Designing a minibinder against a DUF4440 protein

The target is a DUF4440 domain-containing protein from Actinomycetes.

Target sequence: MEASGESRSREEAAVQLYEELLGAWDRREASGYAALFDPDGALVGFDGSQVPGAQVEDHLTPIFADHPTASYVWQVREVRPLADDVVLLRAIVGMIPPGQDELNPAANAVQSLVAQRRPDGWRIMLFQNTPAQYHGRPDLLEQHTEKLRGVLRARADRTTLRG

Starting binder: MRRLMRGNVRVFREALAAFREEAPPDIYEQGRELLEELERAFESAGGDGEEEYWRAFKRIYNFFKNVDPGFFLPYMRRLAELAQ

Computed backbone of the complex, before any changes:
Amino acid sequence: MEASGESRSREEAAVQLYEELLGAWDRREASGYAALFDPDGALVGFDGSQVPGAQVEDHLTPIFADHPTASYVWQVREVRPLADDVVLLRAIVGMIPPGQDELNPAANAVQSLVAQRRPDGWRIMLFQNTPAQYHGRPDLLEQHTEKLRGVLRARADRTTLRG
Amino acid sequence: MRRLMRGNVRVFREALAAFREEAPPDIYEQGRELLEELERAFESAGGDGEEEYWRAFKRIYNFFKNVDPGFFLPYMRRLAELAQ
């Protein structure tokens, strides 16, 4: 029996949420970023700060208004349906500070996103951004960084071909 | 409370001094202005200025955290230690 169609739809929804989330961050769109969260969801920041979904827009609005922000380079590593209406997504990321063009391995992070189907569509119930310090494991740090450098190179190649 | 505030200001002074070595000049200047705001708010915090201090703290903290989180990570840890 073919059971994969609904599963792929759930997985695609989680990936779309994640891509829209990081896109909204890079475009510095606080309302668009916040709209992806369920009000009862949570954002857990790089420093362990916790922001309820209903407060995400108010949290980000001054951040985007006051100064430039680092941009993301990211790669989805796993998309796993946990239930008919729940999907777990895991990703690795790096960041490029404003005015720079290279990844700083100190900004590397691992991300988890829990998406749930709600009456009004799929929403983020948890987004957690955890520094990937790899204490004592420079080989893992280099592996993480090099994967993201590959993403950045592929992005640059597409831009050059379009130009 | 005032002891915590003083410790926090010291951390941000150190962070900004180090940031000067790597940041583009216009971004460094934004950080410098935020530190001046925090320092002014700290000097008045013994009166009606405590709310102004925490607002200024939030601004400079979020500046470093979101402009260059990799640079700021060790300073985040020091701020957390002071709060304990």

All structures and binding outcomes here are computed predictions, not experimental measurements.

The first step is D68N/L73M/M76F. Binder Asp68 rests on target Pro97, Leu73 on target Phe46 and Pro131, and Met76 on target Asp47. Would predicted binding stay the same? No, it would fall sharply. No reliable pose emerges to show which edit is responsible, and the starting design remains the baseline.

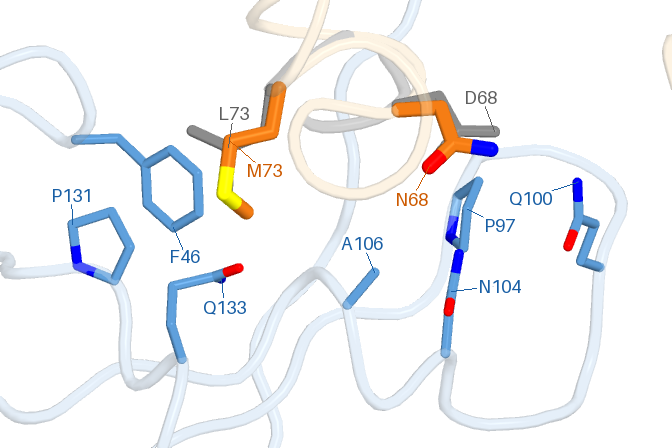
L73M and D68N on the earlier pose near target Phe46, Pro97 and Pro131, with old side chains gray, new ones orange and target residues blue. The close-ups each come from a single predicted structure, whose polar contacts are dashed; only those that persist from model to model count as bonds in the text.

Binder Asn62 lies against target Ile63, and binder Phe63 against target His67. Would you agree that N62Q/F63Y should bind better? It is predicted to bind far worse, with no dependable placement on the target. Both side chains grow, so crowding is possible.

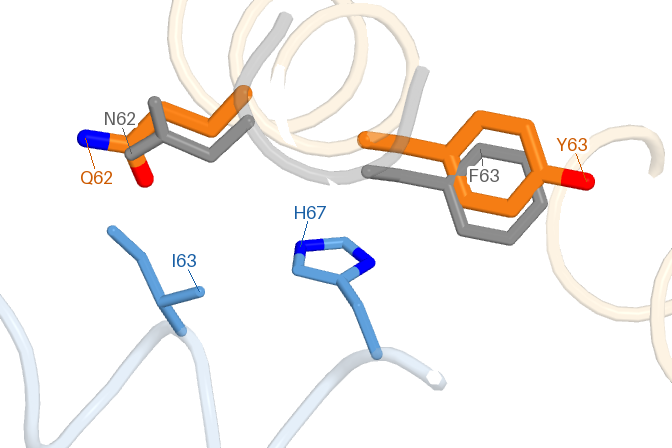
N62Q and F63Y beside target Ile63 and His67.

Binder Glu22 grazes target Gln100, while binder Arg59 forms a salt bridge with target Asp66. Does E22Y/R59I leave predicted binding better or worse? Much worse. The binder's position becomes uncertain, perhaps because hydrophobic side chains now face polar partners.

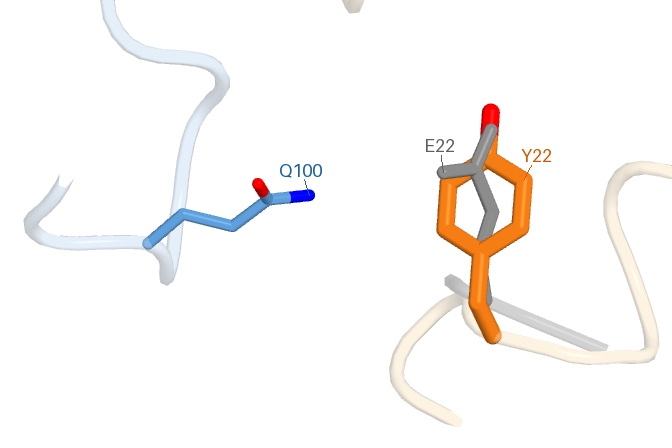
E22Y on the earlier pose, near target Gln100.

Binder Lys65 makes a salt bridge with target Asp47 and a hydrogen bond with target Ser49. Binder Asn66 touches target Ile63 and shares a backbone hydrogen bond with target Ala70. What should we expect from K65Q/N66F? Binding is likely comparable, so the baseline stays. Gln65 keeps only packing against Asp47, while Phe66 also reaches target Trp25. New hydrophobic contact may offset the lost polar bonds.

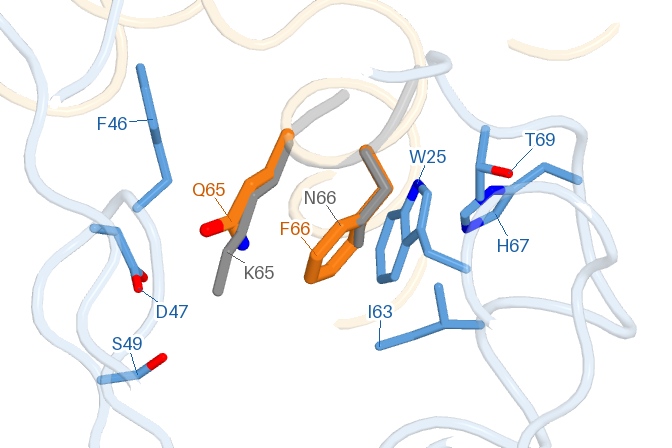
N66F and K65Q among target Trp25, Asp47, Ser49 and Ile63.

Binder Met5 and Leu34 have no lasting target contact, and Glu22 only brushes target Gln100. Is M5F/E22R/L34K a predicted gain, a loss or neutral? A large gain, and it becomes the baseline. Arg22 hydrogen-bonds to Gln100, Lys34 forms a salt bridge with target Asp66, and Phe5 finds no steady partner. The long, positive side chains plausibly help by reaching polar groups, though no edit is tested alone.

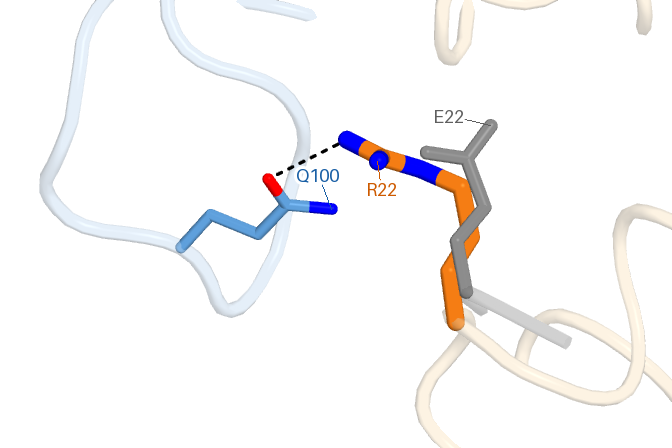
E22R beside target Gln100.

Binder Arg59 pairs with target Asp66, while binder Phe71 and Arg77 skim target Asn104 and Gln133, respectively. Is predicted binding lost with R59V/F71Y/R77K? Yes, it declines. Val59 scarcely reaches Asp66, Tyr71 remains marginal and Lys77 loses touch. A short, branched side chain at 59 may give up contact with nothing in return.

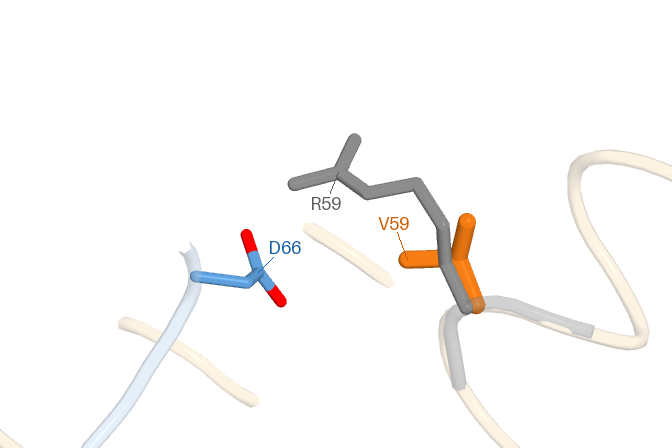
R59V beside target Asp66.

Binder Ile27 sits on target Pro68 and Pro98, Asn66 now meets target Trp25 and Ile63, and Arg77 grazes target Gln133. Would I27Y/N66D/R77Y leave predicted binding unchanged? No, it would decrease. The tyrosines keep the old contacts, but binder Asp66 loses Trp25, and binder Lys65 loses its bonds to target Asp47 and Ser49. A negative charge probably suits this hydrophobic patch poorly.

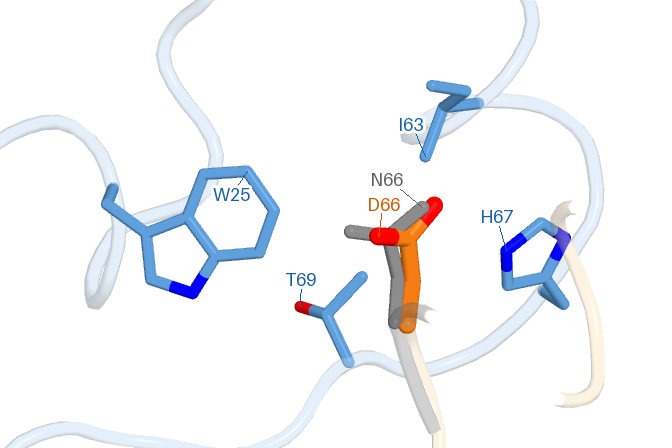
N66D near target Trp25, Ile63, His67 and Thr69.

Binder Arg22 hydrogen-bonds to target Gln100, and binder Gln30 lightly touches target Asp66, His67 and Pro68. Is R22L/Q30L a better binder than the baseline? No, it is predicted to be far worse, and it finds no convincing pose. Leucine side chains cannot hydrogen-bond, which may matter along this polar edge.

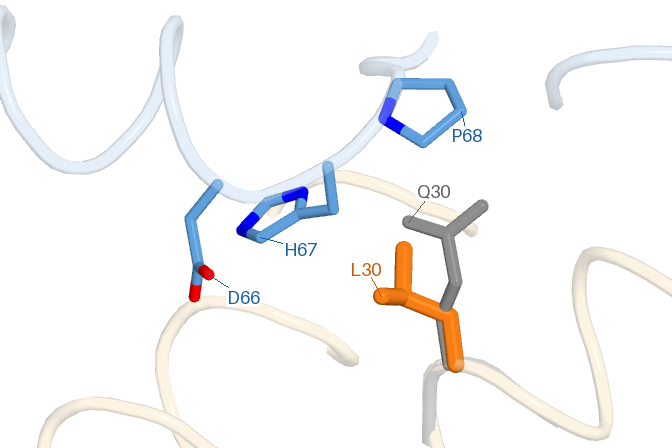
Q30L on the earlier pose, near target Asp66, His67 and Pro68.

Binder Arg22 bonds to target Gln100, Phe63 leans on target His67, and Asp68 on target Pro97. Should R22H/F63I/D68N bind better or worse? Far worse, by prediction, with the complex left uncertain. A shorter reach at 22, the missing ring at 63 or the lost charge at 68 could each contribute.

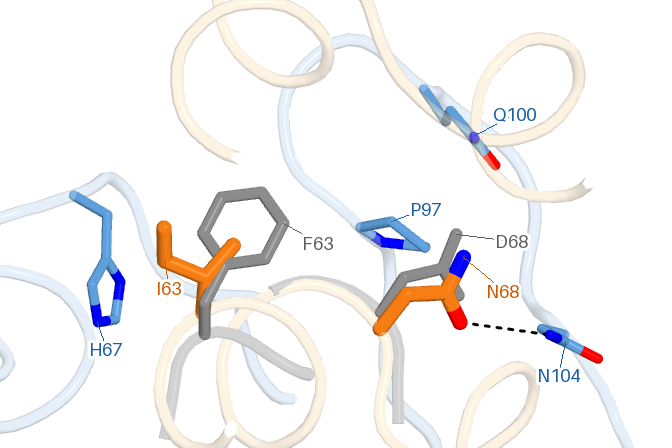
D68N and F63I near target His67 and Pro97.

Binder Arg10 and Glu33 have no steady target partner, while Asn66 lies against target Trp25 and Ile63. What is the expected outcome of R10E/E33R/N66V? Binding likely improves, and this becomes the baseline. Val66 keeps the backbone bond to target Ala70 and extends its packing to target His67 and Thr69. Binder Lys34 trades its salt bridge for a hydrogen bond to the backbone of target Asp66 and packing on His67. Compact, hydrophobic valine seems to fit well, although the charge swaps, still out of contact, could help indirectly.

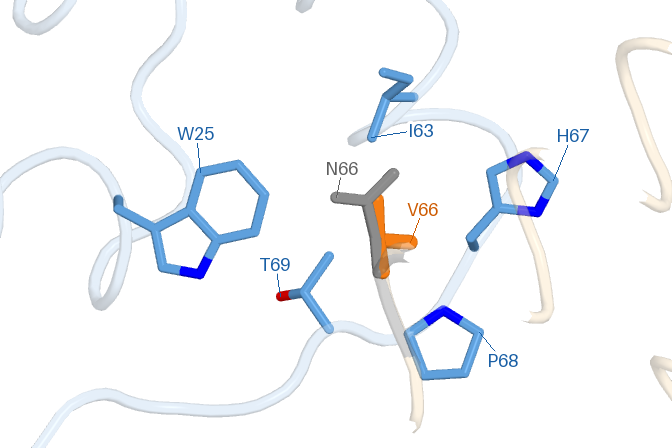
N66V among target Trp25, Ile63, His67 and Thr69.

Binder Lys65 bonds to target Asp47 and Ser49, Val67 rests on target Pro68 and Pro98, and Arg77 brushes target Gln133. Does K65R/V67Q/R77K count as a gain, a loss or neither? A predicted loss. Arg65 keeps the charge but neither bond, and Lys77 drops out of contact. Gln67 adds target Thr69, yet binder Gln30 slips off Pro68. The longer side chains may fit less neatly.

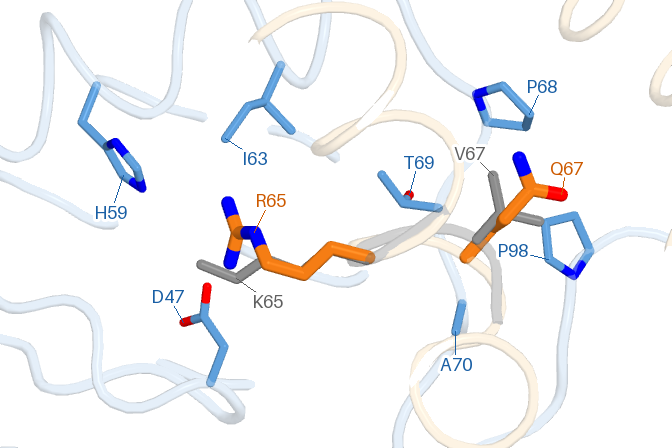
V67Q and K65R near target Asp47, Pro68, Thr69 and Pro98.

Binder Asn62 touches target Ile63, and binder Gly70 lies just by target Asn104, Ala106 and Ala107. Does N62Q/G70D cost predicted binding? Yes, a great deal. Gln62 hydrogen-bonds to target His67, and Asp70 meets both alanines and bonds to target Gln133. However, binder Tyr61 loses its bond to target Asp47, and binder Val66 loses target Trp25 and Ala70. The added bulk may lever the binder away from more valuable contacts.

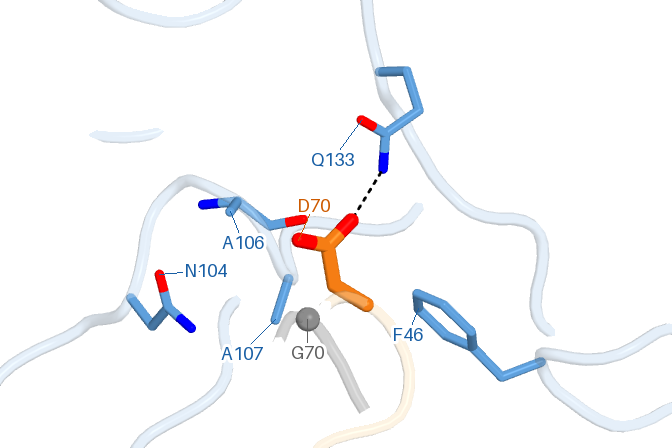
G70D near target Asn104, Ala106, Ala107 and Gln133.

Binder Asp68 touches target Pro97 and bonds to target Asn104. Binder Pro69 and Leu73 cover target Phe46, with Leu73 also reaching target Gln133. Would predicted binding hold steady under D68G/P69H/L73H? No, it would drop steeply. His69 contacts target Phe46, Met95 and Ala107, but Gly68 and His73 hardly touch the target. Binder Val66 again loses target Trp25 and Ala70, and binder Phe63 leaves target His67, suggesting that the binder has shifted.

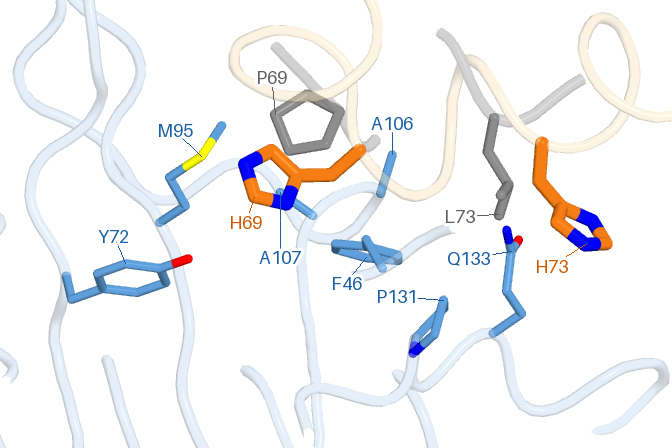
P69H and L73H near target Phe46, Met95, Ala107 and Gln133.

Binder Tyr61 hydrogen-bonds to target Asp47, and binder Phe63 packs against target His67 and Pro68. Do you expect Y61F/F63W to bind better? The prediction is far worse binding, without a trustworthy pose. Phe61 lacks the hydroxyl that made the bond, and Trp63 may be too large.

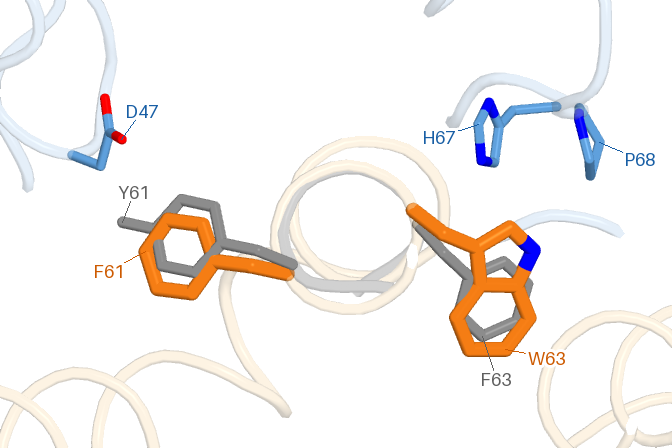
F63W and Y61F beside target Asp47, His67 and Pro68.

Binder Arg59 forms a salt bridge with target Asp66, and binder Val67 lies on target Pro68 and Pro98. Is predicted binding better or worse with R59Q/V67S? Better, and the pair joins the baseline. Gln59 and binder Asn62 now pack against target His67, while Ser67 keeps both prolines. The salt bridge appears dispensable, and a smaller residue at 67 may let the helix settle more comfortably.

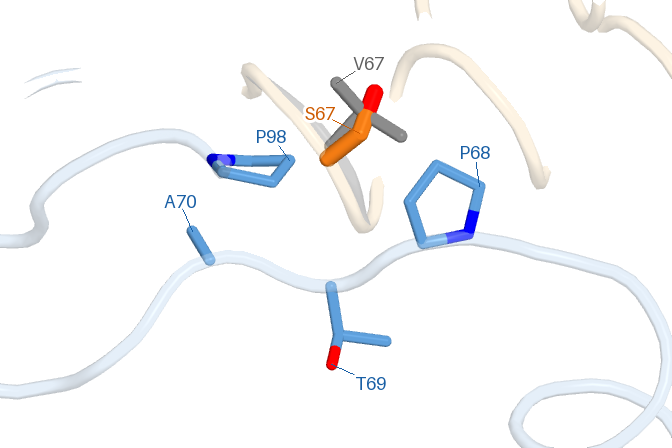
V67S near target Pro68, Thr69, Ala70 and Pro98.

Binder Arg22 now only skims target Gln100 and Asn104, and Ser67 sits on target Pro68 and Pro98. How is R22L/S67F expected to fare? Binding is likely impaired. Leu22 makes a backbone hydrogen bond with Gln100, Phe67 exchanges Pro68 for target Pro97, and binder Asn62 leaves target His67. As with glutamine earlier, extra size at 67 may disturb neighboring contacts.

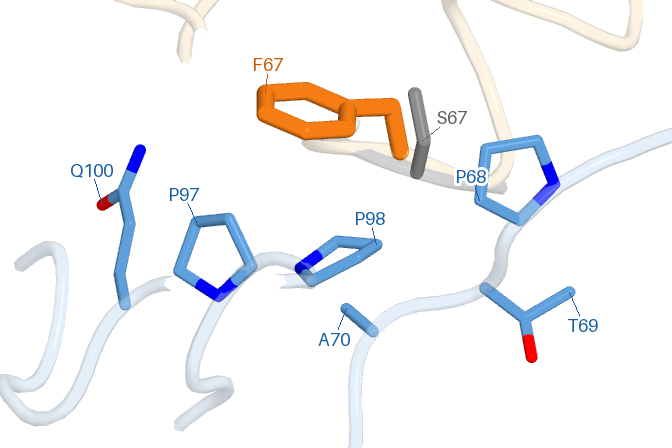
S67F near target Pro68, Pro97 and Pro98.

Binder Pro24 touches target Gly99, Gln59 touches target His67, and Phe63 covers His67 and target Pro68. Is P24S/Q59M/F63T a predicted gain, a loss or neutral? A loss. Ser24 makes no lasting contact, Met59 adds target Asp66, and Thr63 hydrogen-bonds to His67, while binder Lys34 stops packing there. The new polar bonds may not repay the loss of the aromatic ring.

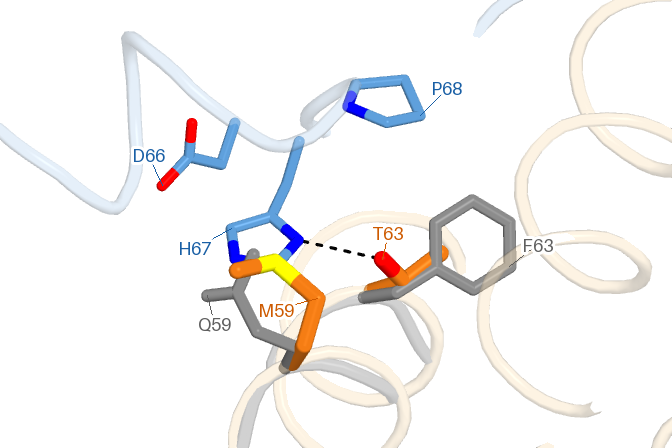
F63T and Q59M beside target Asp66, His67 and Pro68.

Binder Lys34 holds the backbone of target Asp66 and lies against target His67. Binder Tyr61 bonds to target Asp47, and binder Pro69 rests on target Phe46. Is predicted binding lost with K34Q/Y61I/P69S? Yes, heavily, and no credible pose remains. Altering these separate footholds together probably removes too much support.

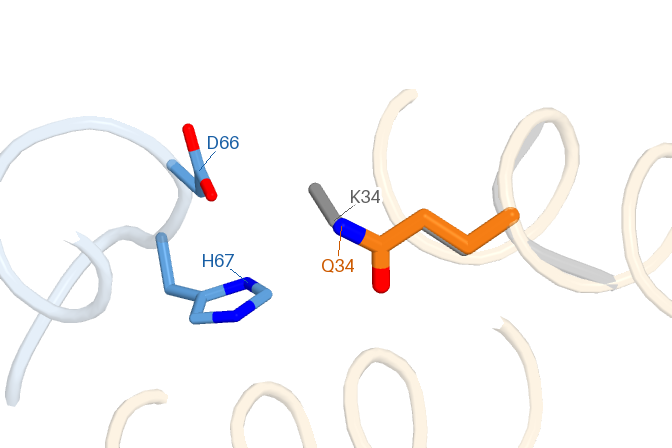
K34Q on the earlier pose, near target Asp66 and His67.

The best design overall carries M5F/R10E/E22R/E33R/L34K/R59Q/N66V/V67S. It has a confidently modelled interface and is predicted to bind far better than the start.

Final binder: MRRLFRGNVEVFREALAAFRERAPPDIYEQGRRKLEELERAFESAGGDGEEEYWRAFKQIYNFFKVSDPGFFLPYMRRLAELAQ

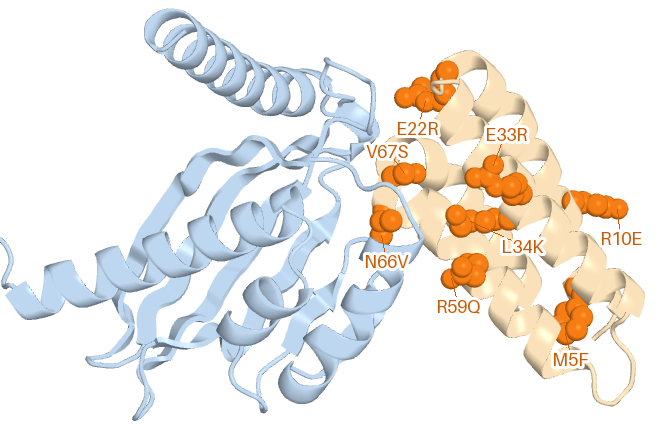
The final complex, with the target pale blue, the binder pale orange and side chains that differ from the start as orange spheres.

Because edits always came in groups, preferences at single positions are inferences. The predictions favor a binder that surrounds target His67 and Pro68, using phenylalanine at binder position 63, supported by Ile27, Gln30, Lys34, Gln59 and Asn62. They favor a compact hydrophobic residue at binder 66, against target Trp25 and Ile63 with its backbone bonded to target Ala70, and small residues at binder 67 and 70. Target Asp47 is well served by the hydroxyl of binder Tyr61 and the charge of binder Lys65, and target Phe46 by the nonpolar binder Pro69 and Leu73. Binder Asp68 is worth keeping beside target Pro97, as is binder Arg22, although its final contact is faint.

The predictions argue against replacing binder Phe63, lengthening Asn62, adding bulk at binder 67 or 70, placing a negative charge at binder 66, or putting hydrophobic side chains at binder 22 and 59. Above all, they disfavor new contacts that come at the expense of the binder's hold on target Trp25, Ala70 and Asp47.